# A two-helix minibinder on the integrase core domain

The surface in question belongs to an integrase core domain from Enterobacterales. It combines helices, where tyrosines and aliphatic side chains lie among acidic ones, with a loop carrying arginines and an isoleucine. Across it lies a 77-residue minibinder of two helices.

Target sequence: MAPNTLQRDFTAQGPNQKWVTDITEFRVADEKLYLSSVLDLFNGEIIAYEMSRKPVFSLVKTMLNKALSTLKTEEKPLLHSDQGWHYQMAAYQHQLQENGIEQSMSRKGNCLDNAVMENFFGHLKAELYYLQRFESVEHLSEEIGMYIDYYNNRRIKQKLKGLSPVEYRTQALMVA

Starting binder sequence: SLKAATDREFDRTDIALQKSAAKAGRNVAIAEAIARALGKDSEPYERIMRPVRRWQRRSKRLFARVRLLEKRLDLLQ

Computed backbone of the complex, before any changes:
């Protein structure tokens, strides 16, 4: 069990310092769709995501591979999650270790440690999932992908001084 | 200024969207439980879904407005 090194410090001084990950589910007719995503605490940007009809380990593994591929060699974010079985798998932990990524996990029953990711899932559901009918998992999957693109690039946030997540990161990198 | 007025309208519109979507979302969960128990062709399901559909239509218009205001703020930079 990885320690909780995040310790409710949800602030980051720059990109790729503190990441959180979680899984949410959607119902479409009689089927389910699972979304696994990585969020950067610096600006709320979704770094990577993957979807599956089944809550299998490959969902998280594929997502993690995508997230790690975005990092420069020197970038070693802390990666925080709950105590879900996916994040306790040896293959998951080994991949983090190989990339020099410190693993952090919430204490049992502490819902505040992943609140930022839960807020993202809430916005996704409120702005997409609850606003229309979805007739298939394929349709919902396509729309979630388009929503995340909008969210990262065009959804402005007052706490980001009226910028989108990507605009905020881009502005911060230009000043650095 | 036009930018400041647009910012205020964006904030107010976004708050209204969050409220309307939350009302729809809470009742969708109830409607799903009714559908599992009684079916989607039942009167209890239709009774809960009528206001949900109104809130969803309102939320859809509000979100379209949010996206329009985002575009205007981008052009005003």
């Amino acid at each position: 069990m990885a320690p909780n090194t995040l310790q409710r410090d949800f602030t980051a001084q720059g990109p790729n310092q503190k990441w959180v990950t979680d899984i949410t589910e959607f119902r479409v007719a009689d089927e389910k769709l699972y979304l696994s995503s990585v969020l950067d605490l610096f600006n709320g940007e979704i770094i990577a995501y993957e979807m599956s009809r089944k809550p299998v380990f490959s969902l998280v593994k594929t997502m993690l591979n995508k997230a790690l591929s975005t990092l420069k060699t020197e970038e070693k974010p802390l990666l925080h999650s709950d105590q879900g079985w996916h994040y306790q798998m040896a293959a998951y932990q080994h991949q983090l270790q190989e990339n020099g990524i410190e693993q952090s996990m919430s204490r049992k029953g502490n819902c505040l440690d992943n609140a930022v990711m839960e807020n993202f899932f809430g916005h996704l559901k409120a702005e997409l999932y609850y606003l229309q009918r979805f007739e298939s998992v394929e349709h919902l999957s396509e729309e979630i992908g388009m929503y995340i693109d909008y969210y990262n690039n065009r959804r402005i946030k007052q706490k980001l001084k009226g910028l989108s997540p990507v605009e905020y990161r881009t502005q911060a990198l230009m000043v650095a | 200024s036009l930018k400041a007025a647009t910012d205020r309208e964006f904030d107010r519109t976004d708050i209204a969207l969050q409220k309307s979507a939350a009302k729809a979302g809470r009742n969708v969960a109830i409607a799903e439980a009714i559908a599992r128990a009684l079916g989607k062709d039942s009167e209890p399901y239709e009774r809960i879904m009528r206001p949900v559909r109104r809130w969803q239509r309102r939320s859809k218009r509000l979100f379209a407005r949010v996206r329009l205001l985002e575009k205007r703020l981008d052009l005003l930079q």

Every structure here is a prediction, and every outcome is computed from those models rather than measured. Each round compares one binder mutation with the parent sequence, the best design up to that point.

## Round 1: p.Arg67Glu

Problem: Arg67, in the binder's second helix, rests against target Tyr150. What does reversing its charge do?

Solution: The modelled interaction gets much weaker, and the binder can no longer be placed reliably. Glutamate is shorter than arginine, and its charge may be unwelcome along a target helix that carries Glu143 and Asp149.

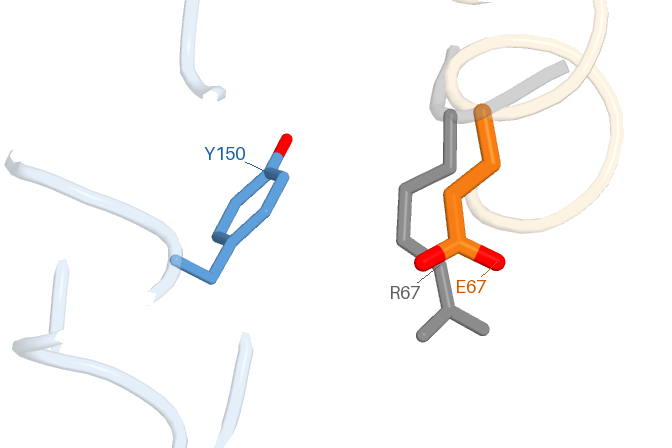
The p.Arg67Glu variant laid onto the parent pose near target Tyr150, with the old side chain gray, the new one orange and the target blue. Each close-up shows one of several predicted models, with close polar atoms joined by dashes; the text goes by what most predictions agree on, which may be fewer bonds.

## Round 2: p.Phe10Leu

Problem: Phe10, in the binder's first helix, leans on Ile156 in the target loop. How does leucine compare?

Solution: It makes a far poorer predicted binder, with no dependable pose. Both side chains are hydrophobic, so the size or flat shape of the ring probably matters.

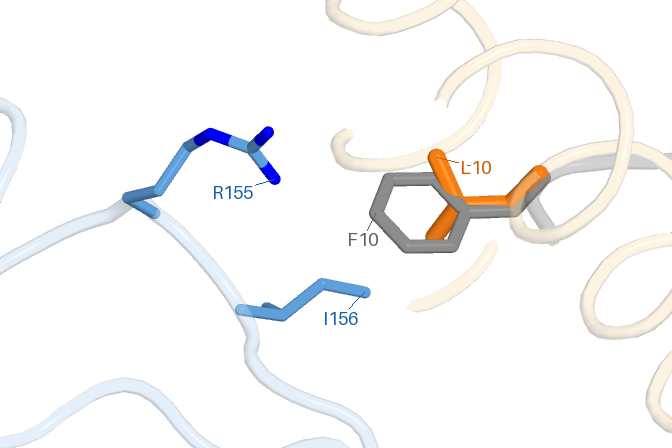
The p.Phe10Leu variant laid onto the parent pose, with target Arg155 and Ile156.

## Round 3: p.Glu70Met

Problem: Binder Glu70, in helix 2, lies against target Tyr150, Arg155 and Ile156. It forms a salt bridge with Arg155 and hydrogen bonds to Tyr150 and the Ile156 backbone. What happens with methionine?

Solution: The modelled interaction gets stronger, and this variant becomes the parent sequence. The binder shifts, setting Met70 against target Tyr150 and Arg154, where a flexible, nonpolar chain plausibly suits the ring and the arginine's hydrocarbon stem.

Helix 1 changes partners too. Binder Phe10 moves from target Ile156 to Arg154, binder Asp11 loses its hydrogen bond to target Gln158 and meets Ile156, and binder Asp14 trades a salt bridge with target Arg155 for a hydrogen bond to Tyr150. The gain may reflect this whole rearrangement.

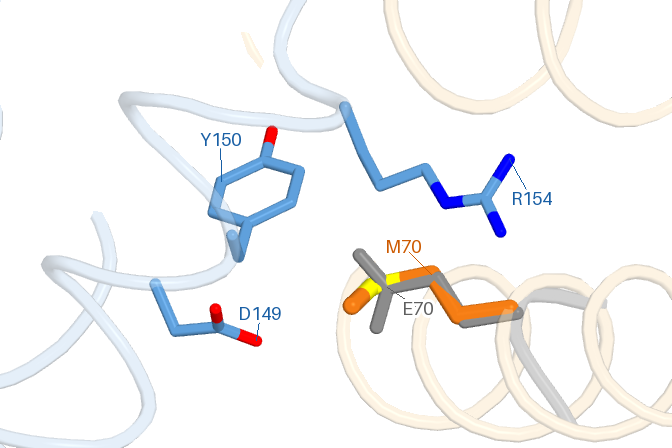
The p.Glu70Met site with target Asp149, Tyr150 and Arg154, the old binder laid onto the new pose.

## Round 4: p.Ala21Val

Problem: In helix 1, binder Ala21 sits against target Ala126 and Glu127. What is the effect of valine?

Solution: The variant is a poorer predicted binder. Val21 touches the same residues, so the contacts do not explain the loss. Its branched side chain may fit less comfortably, and it favors a helix less than alanine does.

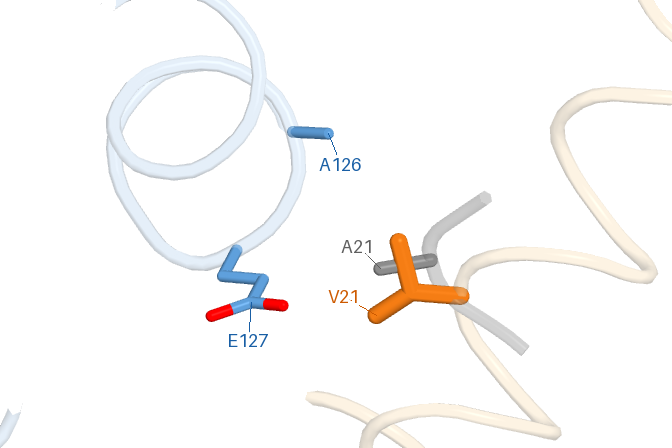
The p.Ala21Val mutation beside target Ala126 and Glu127.

## Round 5: p.Gln18Leu

Problem: Binder Gln18, in helix 1, lies along target Arg155 and hydrogen bonds to it and to the Ile156 backbone. How does leucine fare here?

Solution: The modelled interaction becomes far weaker, and no convincing pose emerges. Leucine has roughly similar bulk but no amide, which suggests that the hydrogen bonds to the loop are important.

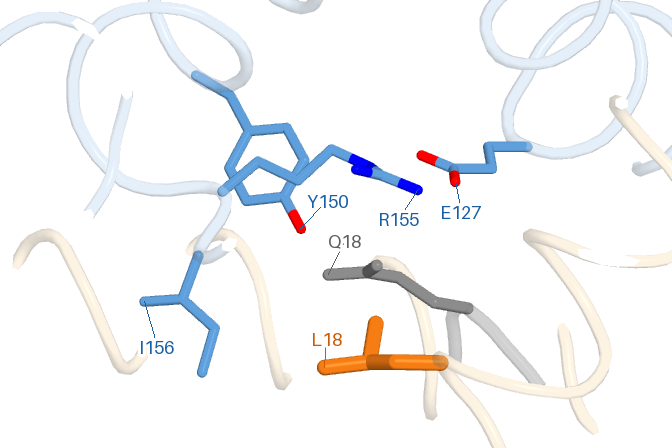
The p.Gln18Leu mutation with target Glu127, Tyr150, Arg155 and Ile156.

## Round 6: p.Lys60Arg

Problem: Lys60, in binder helix 2, only grazes target Leu131 and Gln132. Does arginine behave differently?

Solution: Predicted binding is essentially unchanged, so the parent sequence keeps lysine. Arg60 contacts target Leu131 and hydrogen bonds to its backbone, and binder Gln56 gains a hydrogen bond to the target Tyr130 backbone. Binder Phe63, however, loses touch with target Tyr147, and these changes may cancel out.

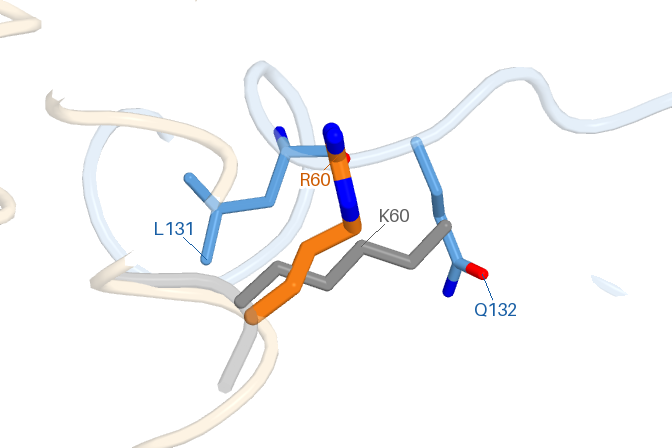
The p.Lys60Arg mutation next to target Leu131 and Gln132.

## Round 7: p.Asp14Met

Problem: Binder Asp14, in helix 1, touches target Tyr150 and Ile156, hydrogen bonding to the tyrosine and to the isoleucine's backbone. What follows from a swap to methionine?

Solution: The result is a much poorer predicted binder. Met14 reaches target Tyr150, Arg154, Arg155 and Ile156, but without the aspartate's hydrogen bonds. Binder Gln18 also loses its bond to target Arg155, and binder Phe63 leaves target Tyr147 and Tyr150. Wider nonpolar contact apparently cannot replace this polar network.

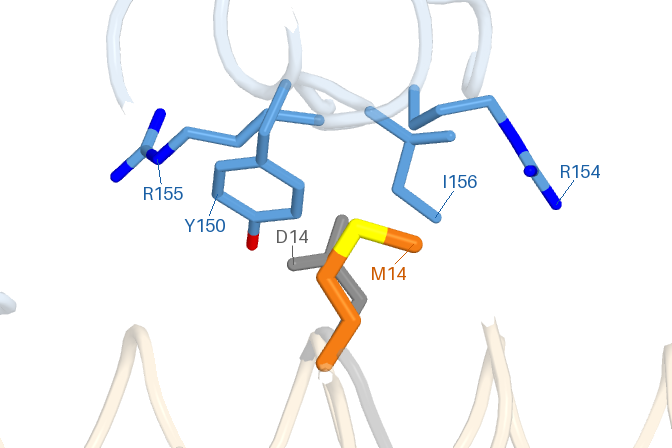
The p.Asp14Met mutation among target Tyr150, Arg154, Arg155 and Ile156.

## Round 8: p.Ala22Lys

Problem: Ala22, in binder helix 1, has no consistent contact with the target. What does lysine do there?

Solution: The modelled interaction weakens. Lys22 finds no regular partner either, so the contacts leave this result unexplained.

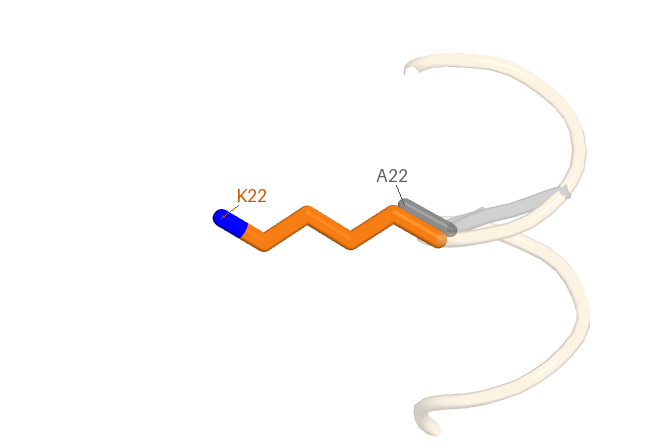
The p.Ala22Lys mutation, with no target residue close enough to draw.

## Round 9: p.Asp14Leu

Problem: Binder Asp14 bonds to target Tyr150 and the Ile156 backbone. What if branched leucine takes its place?

Solution: Leucine gives a far poorer predicted binder, whose position on the target is uncertain. Two differently shaped hydrophobic residues are both costly here, pointing to a need for aspartate's small, hydrogen-bonding side chain.

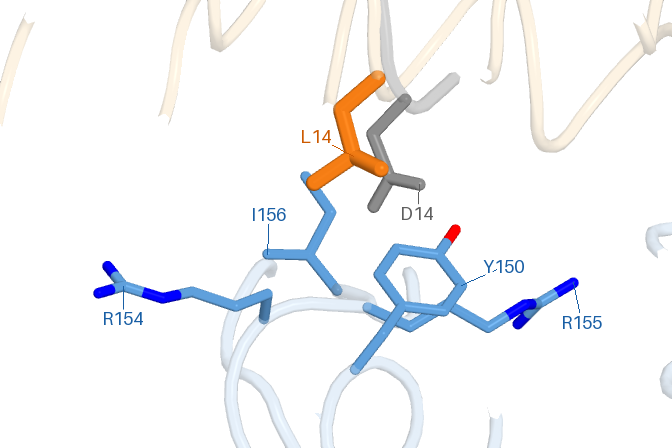
The p.Asp14Leu mutation with target Tyr150, Arg154, Arg155 and Ile156.

## Round 10: p.Ile15Tyr

Problem: Binder Ile15, in helix 1, makes a hydrophobic contact with target Ile156. How does tyrosine compare?

Solution: The modelled interaction gets weaker. Tyr15 keeps the contact and extends to target Gln158, so lost packing is not an obvious cause. A bulky ring with a polar tip may simply suit this spot less well than an aliphatic chain.

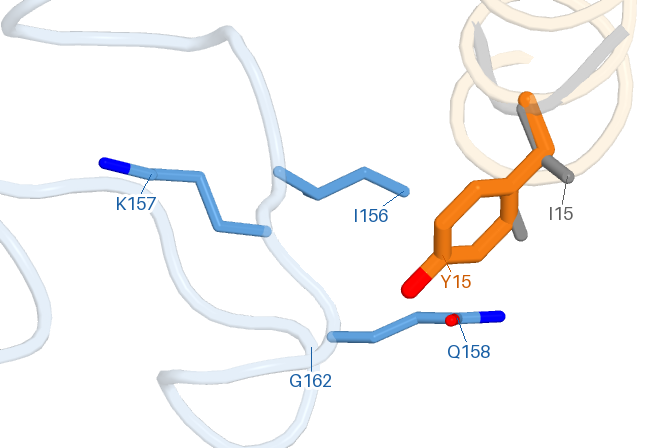
The p.Ile15Tyr mutation near target Ile156, Lys157, Gln158 and Gly162.

## Round 11: p.Gln18Tyr

Problem: Binder Gln18 hydrogen bonds to target Arg155 and the Ile156 backbone. What happens with tyrosine, which has a hydrogen-bonding group of its own?

Solution: This is a much poorer predicted binder, lacking a trustworthy pose. A hydroxyl on a long, rigid ring probably cannot reproduce the amide's geometry. Taken with the leucine result, this suggests the site needs both glutamine's polarity and its shape.

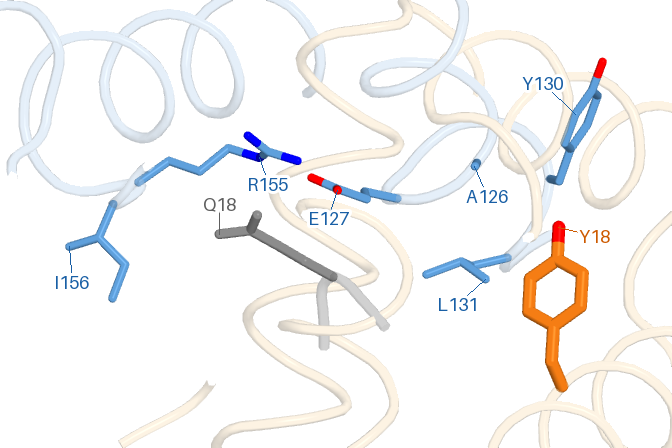
The p.Gln18Tyr variant laid onto the parent pose, with target Ala126, Glu127, Tyr130, Leu131, Arg155 and Ile156.

## Round 12: p.Phe63Pro

Problem: In helix 2, binder Phe63 nestles against target Tyr147 and Tyr150. What is the effect of proline?

Solution: The modelled interaction weakens sharply, and the complex has no well-defined arrangement. Proline removes the aromatic ring and also lacks the backbone NH that a helix uses for hydrogen bonding. Either loss could be responsible.

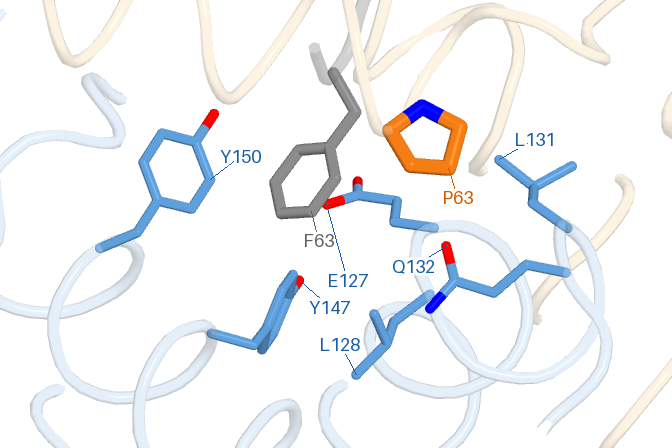
The p.Phe63Pro mutation with target Glu127, Leu128, Leu131, Gln132, Tyr147 and Tyr150.

## Round 13: p.Val28Trp

Problem: Val28, further along binder helix 1, makes no lasting contact with the target. What does a much larger tryptophan change?

Solution: It yields a poorer predicted binder. Trp28 merely brushes target Tyr130, while binder Gln56 gains a hydrogen bond to that residue's backbone and binder Arg67 meets target Met146. These contacts do not account for the decline, though the large ring may be awkward to accommodate.

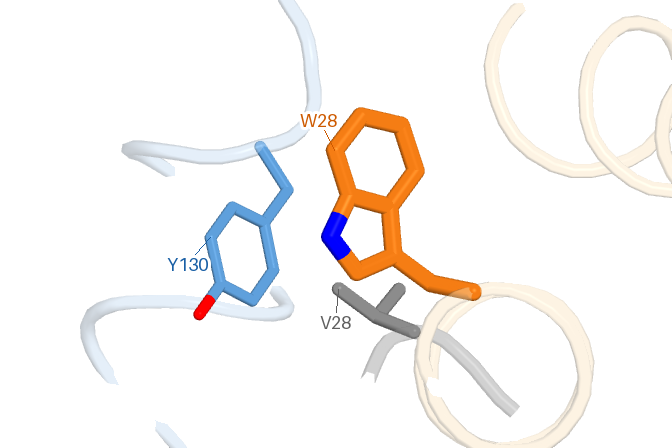
The p.Val28Trp mutation beside target Tyr130.

## Round 14: p.Val28Leu

Problem: With binder Val28 still lacking a regular target partner, what about the smaller step up to leucine?

Solution: The modelled interaction holds about level, and valine stays. Leu28 does settle against target Tyr130, but this contact, perhaps too peripheral, seems to add little.

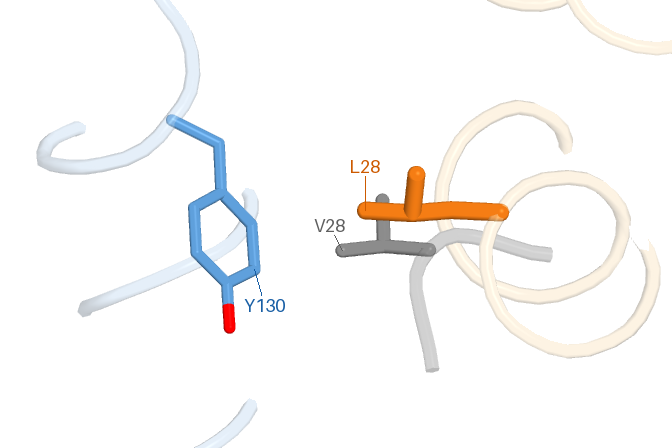
The p.Val28Leu mutation beside target Tyr130.

## Round 15: p.Leu17Phe

Problem: Binder Leu17, in helix 1, makes only glancing contact with target Tyr150. How does phenylalanine fare?

Solution: The modelled interaction gets much stronger, and the mutation joins p.Glu70Met in the parent sequence. Phe17 presses against target Glu127 and Tyr150, so its broad ring probably fills space that leucine leaves open.

Elsewhere, binder Phe63 and Arg67 gain contact with target Met146. Phe63 gives up target Tyr147, and binder Ala21 parts from target Ala126.

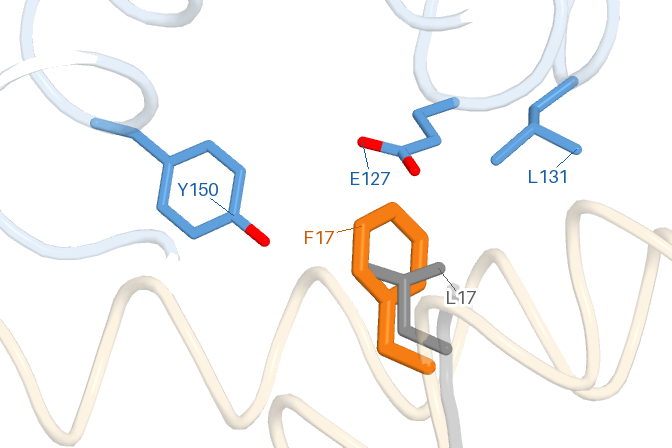
The p.Leu17Phe mutation with target Glu127, Leu131 and Tyr150.

## Round 16: p.Ile15Leu

Problem: Binder Ile15 still rests on target Ile156. Does its isomer, leucine, make a difference?

Solution: The two are comparable predicted binders, and the parent sequence retains isoleucine. Leu15 makes the same contact. Set beside the tyrosine result, this suggests that a medium aliphatic side chain matters more than where it branches.

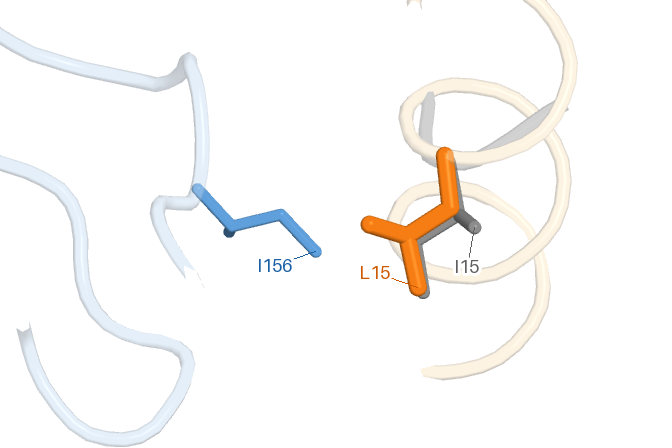
The p.Ile15Leu mutation next to target Ile156.

## Round 17: p.Ala24Leu

Problem: Ala24, in binder helix 1, has no persistent target contact. What happens when it grows to leucine?

Solution: The variant is a better predicted binder and becomes the parent sequence. Leu24 reaches target Tyr130, while binder Phe63 gains contact with target Leu131 and binder Ser59 loses it. Leucine is comfortable in a helix and likely spans a gap to the tyrosine ring that alanine cannot.

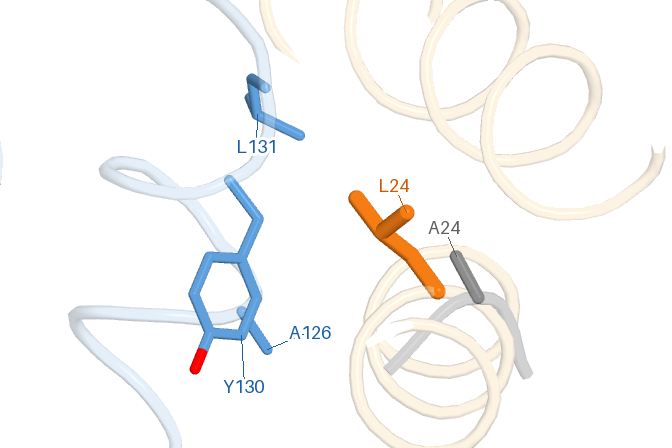
The p.Ala24Leu mutation with target Ala126, Tyr130 and Leu131.

## What this target wants from a binder

The top design in the series carries p.Leu17Phe/p.Ala24Leu/p.Glu70Met. It is a far better predicted binder than the start, and its interface is modelled with confidence.

Final binder sequence: SLKAATDREFDRTDIAFQKSAAKLGRNVAIAEAIARALGKDSEPYERIMRPVRRWQRRSKRLFARVRLLMKRLDLLQ

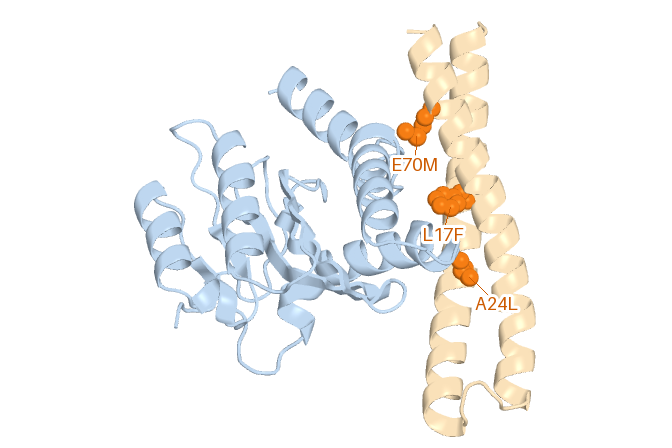
The whole final complex, with the target pale blue, the binder pale orange and side chains that differ from the start as orange spheres.

The predictions favor nonpolar cover for target Tyr150, supplied by the binder's aromatic Phe17 and Phe63 together with Val66 and Met70. Leucine at binder position 24 extends that cover to target Tyr130, where binder Val28 also rests and Gln56 bonds to the backbone.

At the target loop, the models prefer precise polar contacts. Binder Asp14 and Gln18 both hydrogen bond to the target Ile156 backbone, and to Tyr150 and Arg155 respectively. Beside them, isoleucine or leucine suits binder position 15, and phenylalanine is preferred to leucine at position 10. Target Arg154 is met by binder Phe10, Met70 and Leu73, with a salt bridge from Asp74. Binder Arg67 ends up in a salt bridge with target Glu143, consistent with a preference for positive charge there.

The predictions argue against hydrophobic replacements at binder positions 14 and 18, glutamate at 67 and proline at 63. Smaller penalties come with tyrosine at 15, valine at 21, lysine at 22 and tryptophan at 28. Overall, they favor well-fitted hydrophobic side chains against target Tyr130 and Tyr150, with the hydrogen bonds to the loop kept in place.